# Fitting a helical minibinder to antitermination protein Q

The binding site on antitermination protein Q from Erwiniaceae poses a problem of mixed chemistry. Its helices display tryptophan, methionine and isoleucine among acidic side chains, while an adjoining loop offers leucines beside an arginine. A binder must cover the nonpolar surfaces without burying charges that lack a partner.

Target sequence: MRDISMVLERWGAWAASGDTNIGYPRTAAGLSRLLPASRAGRPSCCDDDGMFINEAMIRLSKHDEYLCAIIEKYYIDGMTLRALEKVLGISYNTVSVRIQQGEAFIQGGLCALDIKLEMDRECQKENILPPKLKLVVS

Starting 68-residue minibinder: SMPLDEAFDILLNIAEEVGSEIIAEELKKAYKISKSSDEMLDNLSDVAISRLRYDIKIYMIRRRRANN

Structure prediction before any mutation:
Amino acid sequence: MRDISMVLERWGAWAASGDTNIGYPRTAAGLSRLLPASRAGRPSCCDDDGMFINEAMIRLSKHDEYLCAIIEKYYIDGMTLRALEKVLGISYNTVSVRIQQGEAFIQGGLCALDIKLEMDRECQKENILPPKLKLVVS
Amino acid sequence: SMPLDEAFDILLNIAEEVGSEIIAEELKKAYKISKSSDEMLDNLSDVAISRLRYDIKIYMIRRRRANN
Repeated sequence: MRDISMVLERWGAWAASGDTNIGYPRTAAGLSRLLPASRAGRPSCCDDDGMFINEAMIRLSKHDEYLCAIIEKYYIDGMTLRALEKVLGISYNTVSVRIQQGEAFIQGGLCALDIKLEMDRECQKENILPPKLKLVVS
Repeated sequence: SMPLDEAFDILLNIAEEVGSEIIAEELKKAYKISKSSDEMLDNLSDVAISRLRYDIKIYMIRRRRANN
């Protein structure tokens, strides 16, 4: 079963990154605040995966702008649950529930469209506890 | 800094091409009350700025593939 949290962590890194393999238009470079930040260290995903998840995000935005914004703040901007609690004026537990609701919607969208992601082989929920050495190697 | 009307036209086209209708509407509202491209961006929410960044990324990927 797909681990949607692992998928969205990689998607968020992809969405936040400057893609060195894609030239940005010269006219967008005049809007420096919209240039991607140089990013180090976070695992990402391929462009196809990022674009498939964007289709699900567009559906989420039409369904519930609020949930969409929470997912983006959490996975793209990297806001903690405590920061979201403060910004949104809702409890830590409510923030967690809203993230899970957005995750479920996105997972349902991917499943309904029968979307297979390249990263799926690396983003599966374990049915048994993983070995400690497996976590170190990755 | 890019002229206001030019920045608006470029960003609106990107948002519409990608299908980010919410961002297109936020751009129109910000444009209406702004006198410069920097002010237009200041009038957008942080979420809208973040969405625009990945909308630009998607737009560029699509253009690269269309030229292939």

All structures and binding outcomes here are computed, not measured. Each variant is built on the running best, and residues belong to the binder unless assigned to the target. At the start, binder helix 4 supplies most of the interface, while helices 1 and 3 meet the target loop around L31, R33 and L34.

## Y54->R

Y54, in helix 4, rests against target A15, E72 and I76 and hydrogen bonds to that glutamate. What Y54->R does to predicted binding is strengthen it greatly, and the variant becomes the running best.

The arginine keeps target A15 and I76, reaches target W11, hydrogen bonds to target N54 and forms a salt bridge with target E72. Its long stem and charged tip probably suit a pocket that is both nonpolar and acidic.

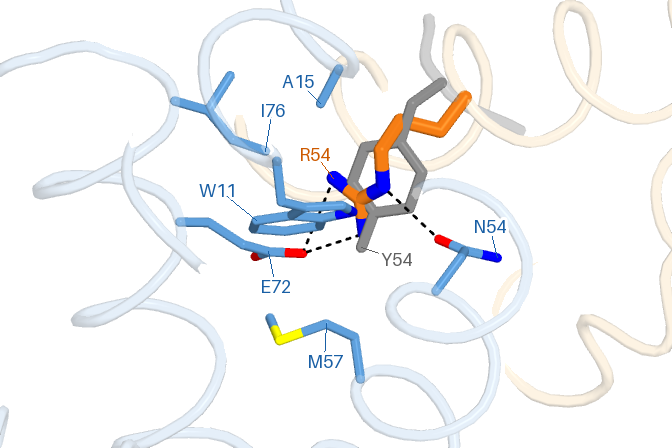
Y54->R, with the old side chain in gray, the new one in orange, and target residues including W11, N54 and E72 in blue. These views use one predicted model apiece and draw its polar contacts as dashes; only those that persist from model to model count as bonds in the text.

## A7->L/L11->K/I58->Y

In helix 1, A7 touches target L31, and L11 touches target L31 and L34. I58, in helix 4, lies against target W14, M51 and N54. The modelled interaction between the target and this variant suffers, so the changes are dropped.

The binder shifts, and L7 and K11 both lose target L31. Y58 gains a hydrogen bond to target E55 but leaves target W14. Lost nonpolar packing may outweigh the new bond, although no single change can be blamed.

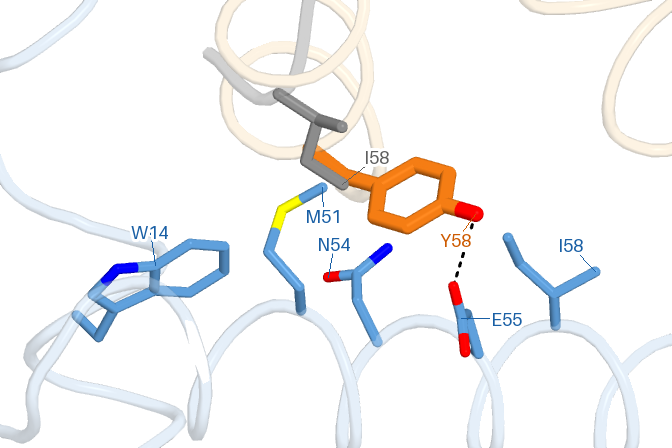
I58->Y beside target W14, M51, N54 and E55.

## I10->Y/L41->D/I61->V

I10 in helix 1 grazes target T27, L41 in helix 3 leans on target R33 and L34, and I61 in helix 4 meets target D47 and M51. Of the two, the running best and this variant, the better predicted binder is the running best, by far.

In a shifted pose, Y10 finds target I22 and V61 keeps the isoleucine's partners, but D41 only brushes target G30. Putting a carboxylate where leucine covered the loop is a plausible cause, though it is not tested alone.

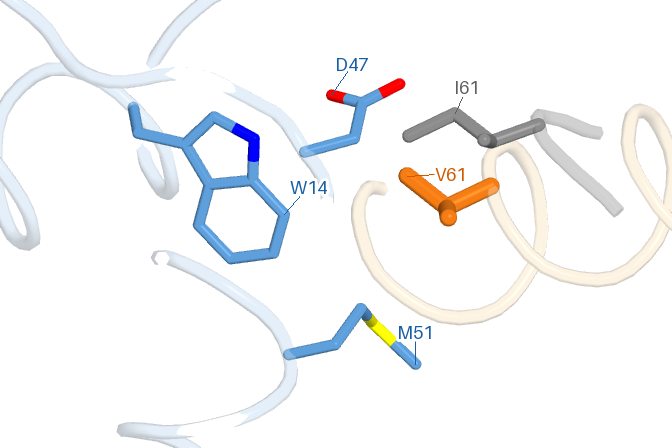
I61->V beside target W14, D47 and M51.

## I49->R/R53->D/R64->L

Along helix 4, I49 and R53 both contact target L34, while R53 and R64 hydrogen bond to the target backbone at R33 and N21, respectively. Against the running best, the prediction for this variant is weaker binding.

R49 brings positive charge close to target R33, D53 only skims the loop, and L64 settles on target I22. Charge repulsion and the loss of the backbone bonds could each contribute.

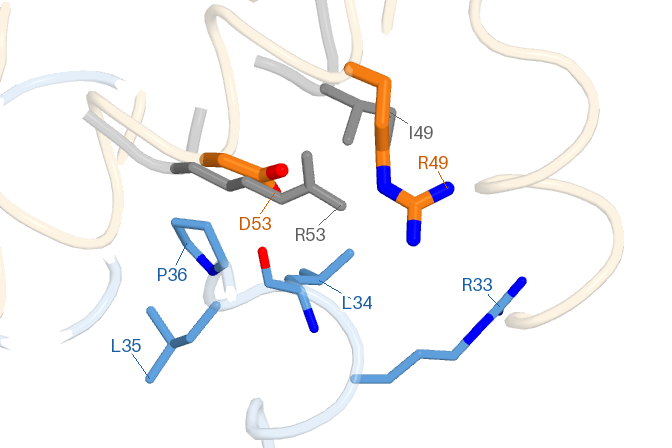
R53->D and I49->R beside target R33, L34, L35 and P36.

## R65->I

R65, near the end of helix 4, forms a salt bridge with target D48. What R65->I does to computed binding is weaken it sharply, so the arginine stays.

The isoleucine makes no lasting contact with the target. Because this change comes alone, it suggests that the charge pair is an important anchor for this end of the helix.

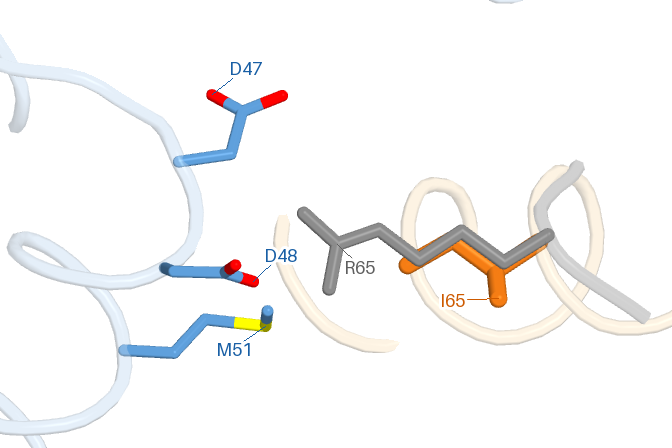
R65->I beside target D47, D48 and M51.

## S1->H/L41->E/R54->K

The terminal S1 grazes target G30, L41 covers target R33 and L34, and R54 fills the pocket beside target E72. The predicted interaction with the target suffers badly in this variant.

H1 has no stable partner. E41 hydrogen bonds to the target loop's backbone, while A7 and L11 lose target L31. K54 still reaches target W11 and N54, but not target A15, E72 or I76. Lysine may be a poor substitute for arginine's broad guanidinium group, although the rearranged loop contacts could also explain the loss.

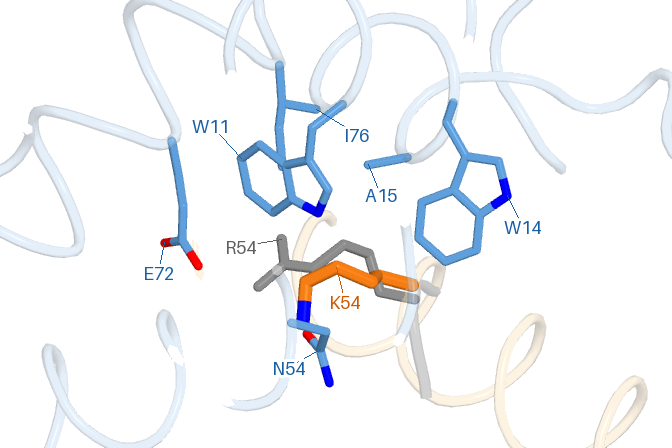
R54->K beside target W11, A15, N54, E72 and I76.

## N13->Y/R53->K/D55->Y

N13 in helix 1 and D55 in helix 4 have no steady partners, while R53 touches target L34 and bonds to the backbone of target R33. Between the running best and this variant, the better predicted binder is the variant, and all three changes are carried forward.

Y13 stays out of contact, K53 keeps target L34 without the backbone bond, and Y55 lies against target I58. Trading an aspartate near an acidic surface for an aromatic ring is a reasonable explanation, but the credit belongs to the set.

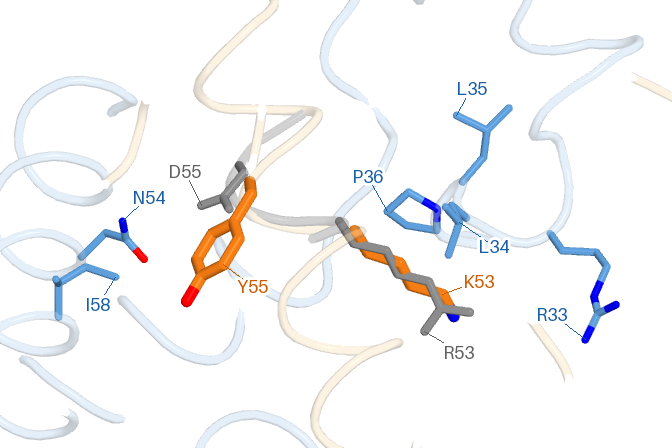
R53->K and D55->Y beside target R33, L34, N54 and I58.

## E25->D

E25, in helix 2, makes no persistent contact with the target. E25->D versus the running best comes out about equivalent in predicted binding and is not kept.

The aspartate is also unengaged, and binder I22 loses its contact with target E65 at no evident cost.

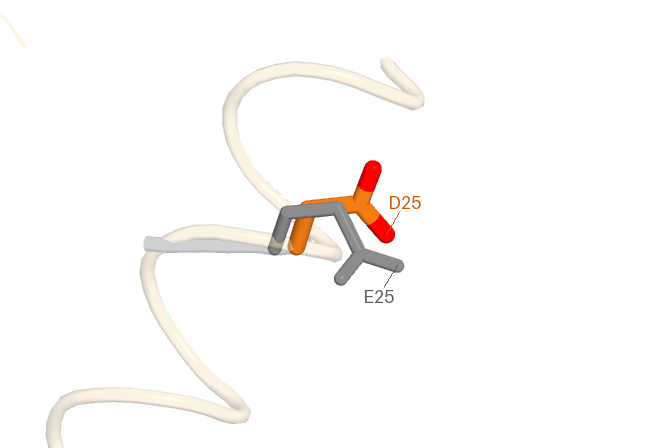
E25->D, with no target residue near enough to draw.

## E21->D

E21, also in helix 2, has no regular partner in the running best. What E21->D does to modelled binding is leave it essentially as is.

D21 finds no partner either. Shortening a free side chain while keeping its charge probably alters little that the target can sense.

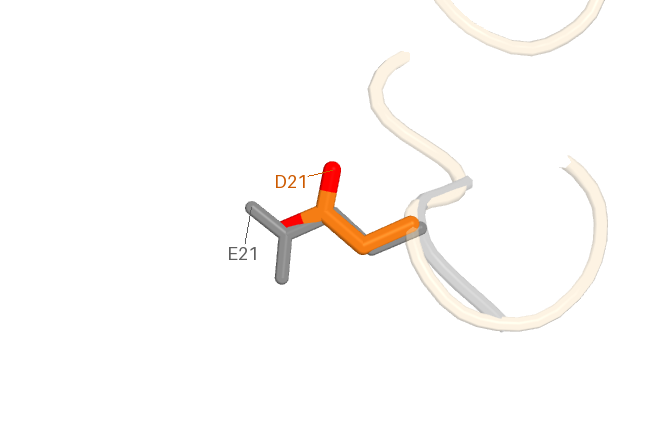
E21->D, with no target residue within drawing range.

## Y31->K

Y31 is another helix 2 residue without a stable target contact. The computed interaction between the target and the Y31->K variant is largely unaffected.

K31 stays off the interface, which likely explains why such different chemistry is tolerated. Elsewhere, K53 picks up target L35 without apparent benefit.

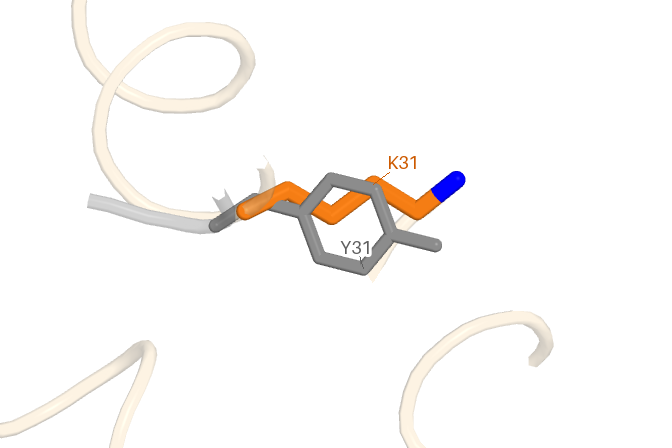
Y31->K, with no target residue close enough to show.

## R54->T/Y55->T/I61->L

R54 contacts target W11, W14, A15, N54 and E72. Y55 covers target I58, and I61 sits on target D47 and M51. Of the two designs, the running best is expected to bind far better.

The variant cannot be placed reliably on the target, so its contacts are unknown. Threonine is short, uncharged and unfavorable in helices, and may undermine both the pocket contacts and helix 4 itself. The part played by L61 cannot be separated.

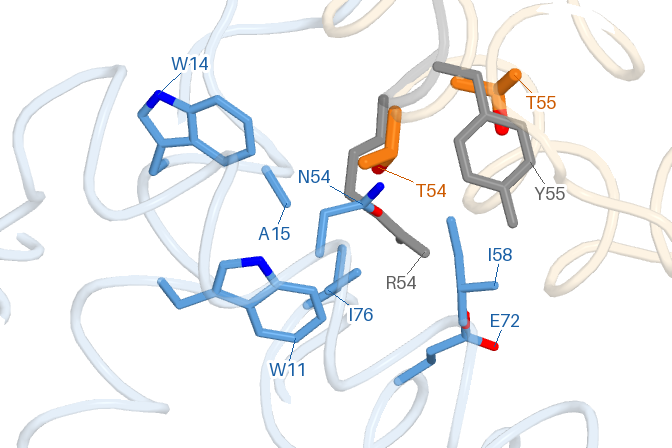
R54->T and Y55->T with target W11, W14, I58 and E72.

## R62->M

R62, in helix 4, pairs with target E55. Set against the running best, R62->M is predicted to be roughly equivalent and is not adopted.

Methionine gives up the salt bridge and nestles against target M51, while V18 replaces Y55 on target I58. Either the new packing compensates or this charge pair contributes little.

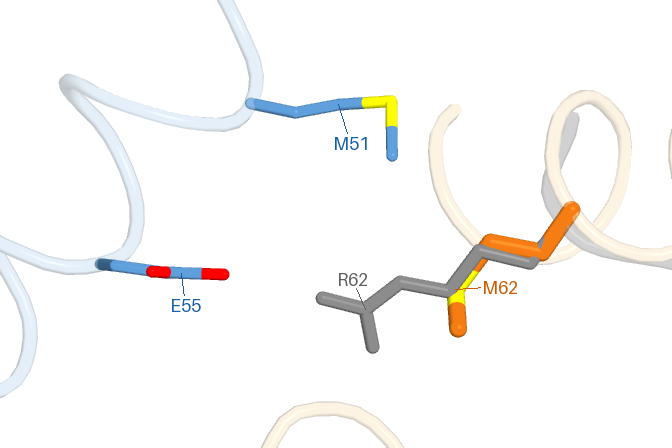
R62->M beside target M51 and E55.

## V18->I

V18, in helix 1, only just reaches target I58. What V18->I does to expected binding is leave it about where it was.

The extra carbon brings the side chain into fuller contact with target I58, but the added surface is perhaps too small to matter.

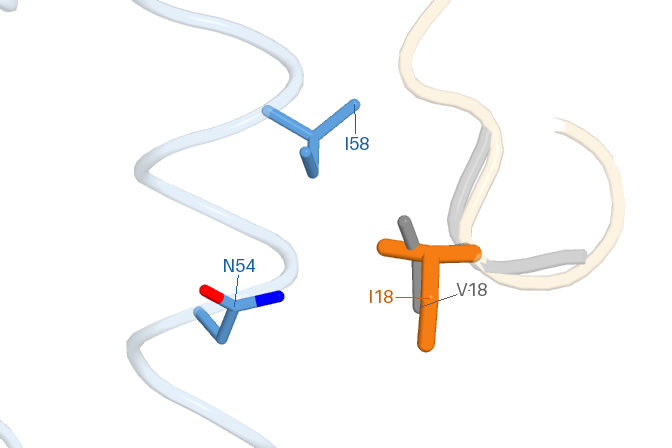
V18->I beside target N54 and I58.

## E16->Q/E25->D/R62->M

E16 in helix 1 and E25 in helix 2 lack steady contacts, whereas R62 bridges to target E55. The predicted interaction with the target is essentially unaffected, and the running best stands.

Q16 and D25 remain free, M62 merely brushes target M51, and V18 again replaces Y55 on target I58. With so little methionine packing to compensate, the bridge to target E55 appears dispensable.

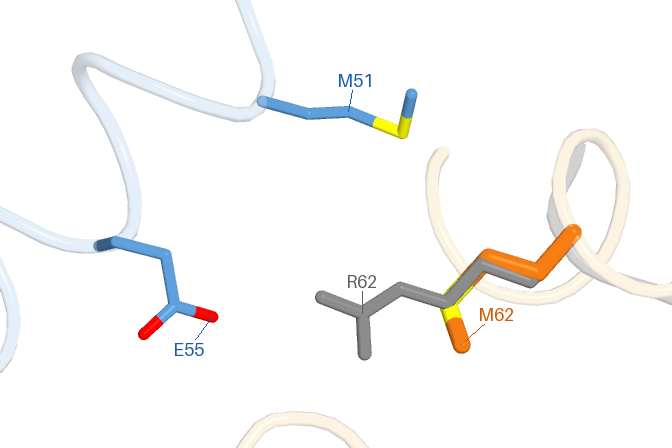
The R62->M change of this variant beside target M51 and E55.

## I61->K

I61 lies across target D47 and M51. Of the running best and the I61->K variant, the better modelled binder is the running best.

Lysine keeps those partners, adds target I22 and forms salt bridges with target D19 and D47, so the contacts alone do not explain the loss. Stripping water from its charged tip may cost more than the bridges return.

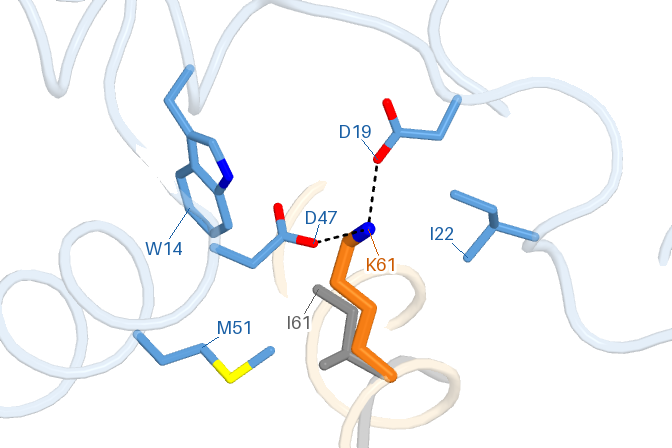
I61->K beside target D19, I22, D47 and M51.

## L41->V

L41 rests on target R33 and L34. L41->V versus the running best is about even in computed binding, so leucine stays.

Valine holds the same partners, and K53 gains target L35. A smaller nonpolar side chain seems sufficient here.

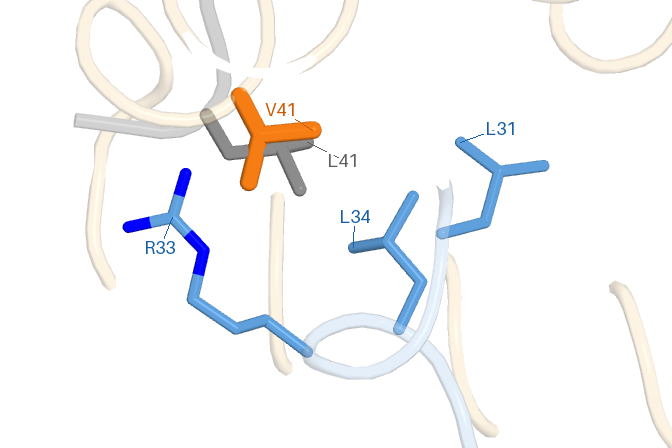
L41->V beside target L31, R33 and L34.

## I22->L/I56->K/R65->H

Binder I22, in helix 2, touches target S61 and E65. In helix 4, I56 contacts target Y24 and L34, and R65 pairs with target D48. What these changes do to predicted binding is weaken it.

L22 keeps only target E65, K56 trades its partners for target L31, and H65 loses the salt bridge. That loss echoes R65->I, although the decline is smaller here and the lysine in a nonpolar patch may share responsibility.

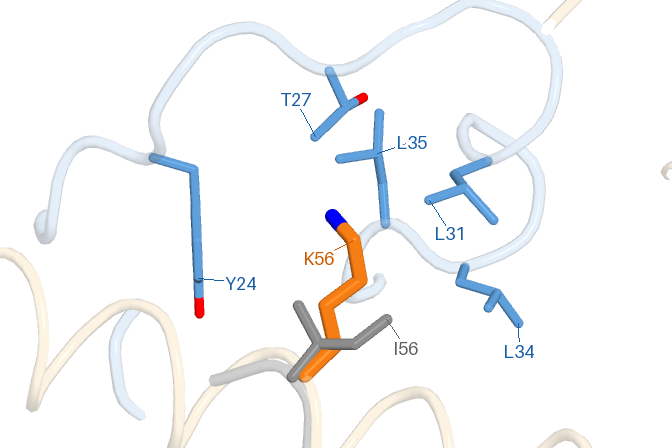
I56->K beside target Y24, L31 and L34.

## The design with N13->Y/R53->K/Y54->R/D55->Y

The best design overall is: SMPLDEAFDILLYIAEEVGSEIIAEELKKAYKISKSSDEMLDNLSDVAISRLKRYIKIYMIRRRRANN

It is predicted to bind far better than the starting design, through a confidently modelled interface.

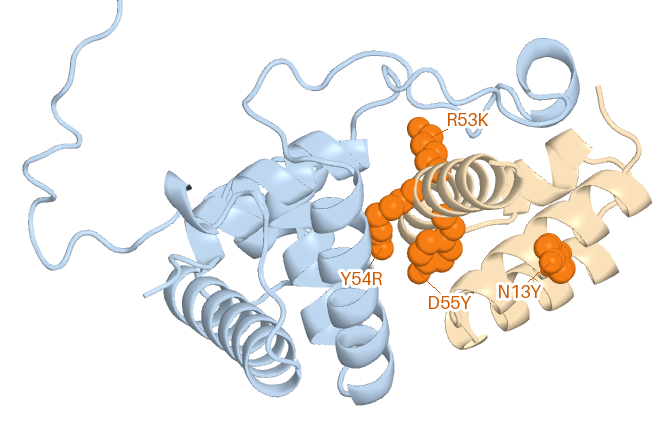
The final complex, with the target in pale blue, the binder in pale orange and the N13->Y/R53->K/Y54->R/D55->Y side chains as orange spheres.

## What the target wants from a binder

The predictions favor a helix 4 anchored by arginine at position 54, beside target W11, N54 and E72, and at position 65, opposite target D48. Single changes support both, as well as isoleucine over lysine at position 61. Tyrosine at 55 is favored as part of a set with Y13 and K53. K57 bonds to the target backbone at W14 and S17, but is never varied.

Combined changes suggest, less firmly, keeping nonpolar side chains at 11, 41, 49 and 56 around target L34, and at 58 against target W14 and M51. Positions 16, 18, 21, 25, 31 and 62 tolerate the substitutions tried, and 41 accepts valine.

The predictions disfavor replacing either anchoring arginine, putting charges at the nonpolar positions, and probably crowding target R33 with positive charge. A salt bridge is worth judging by its surroundings, since the one to target D48 appears important, the one to target E55 optional, and those from position 61 no substitute for isoleucine.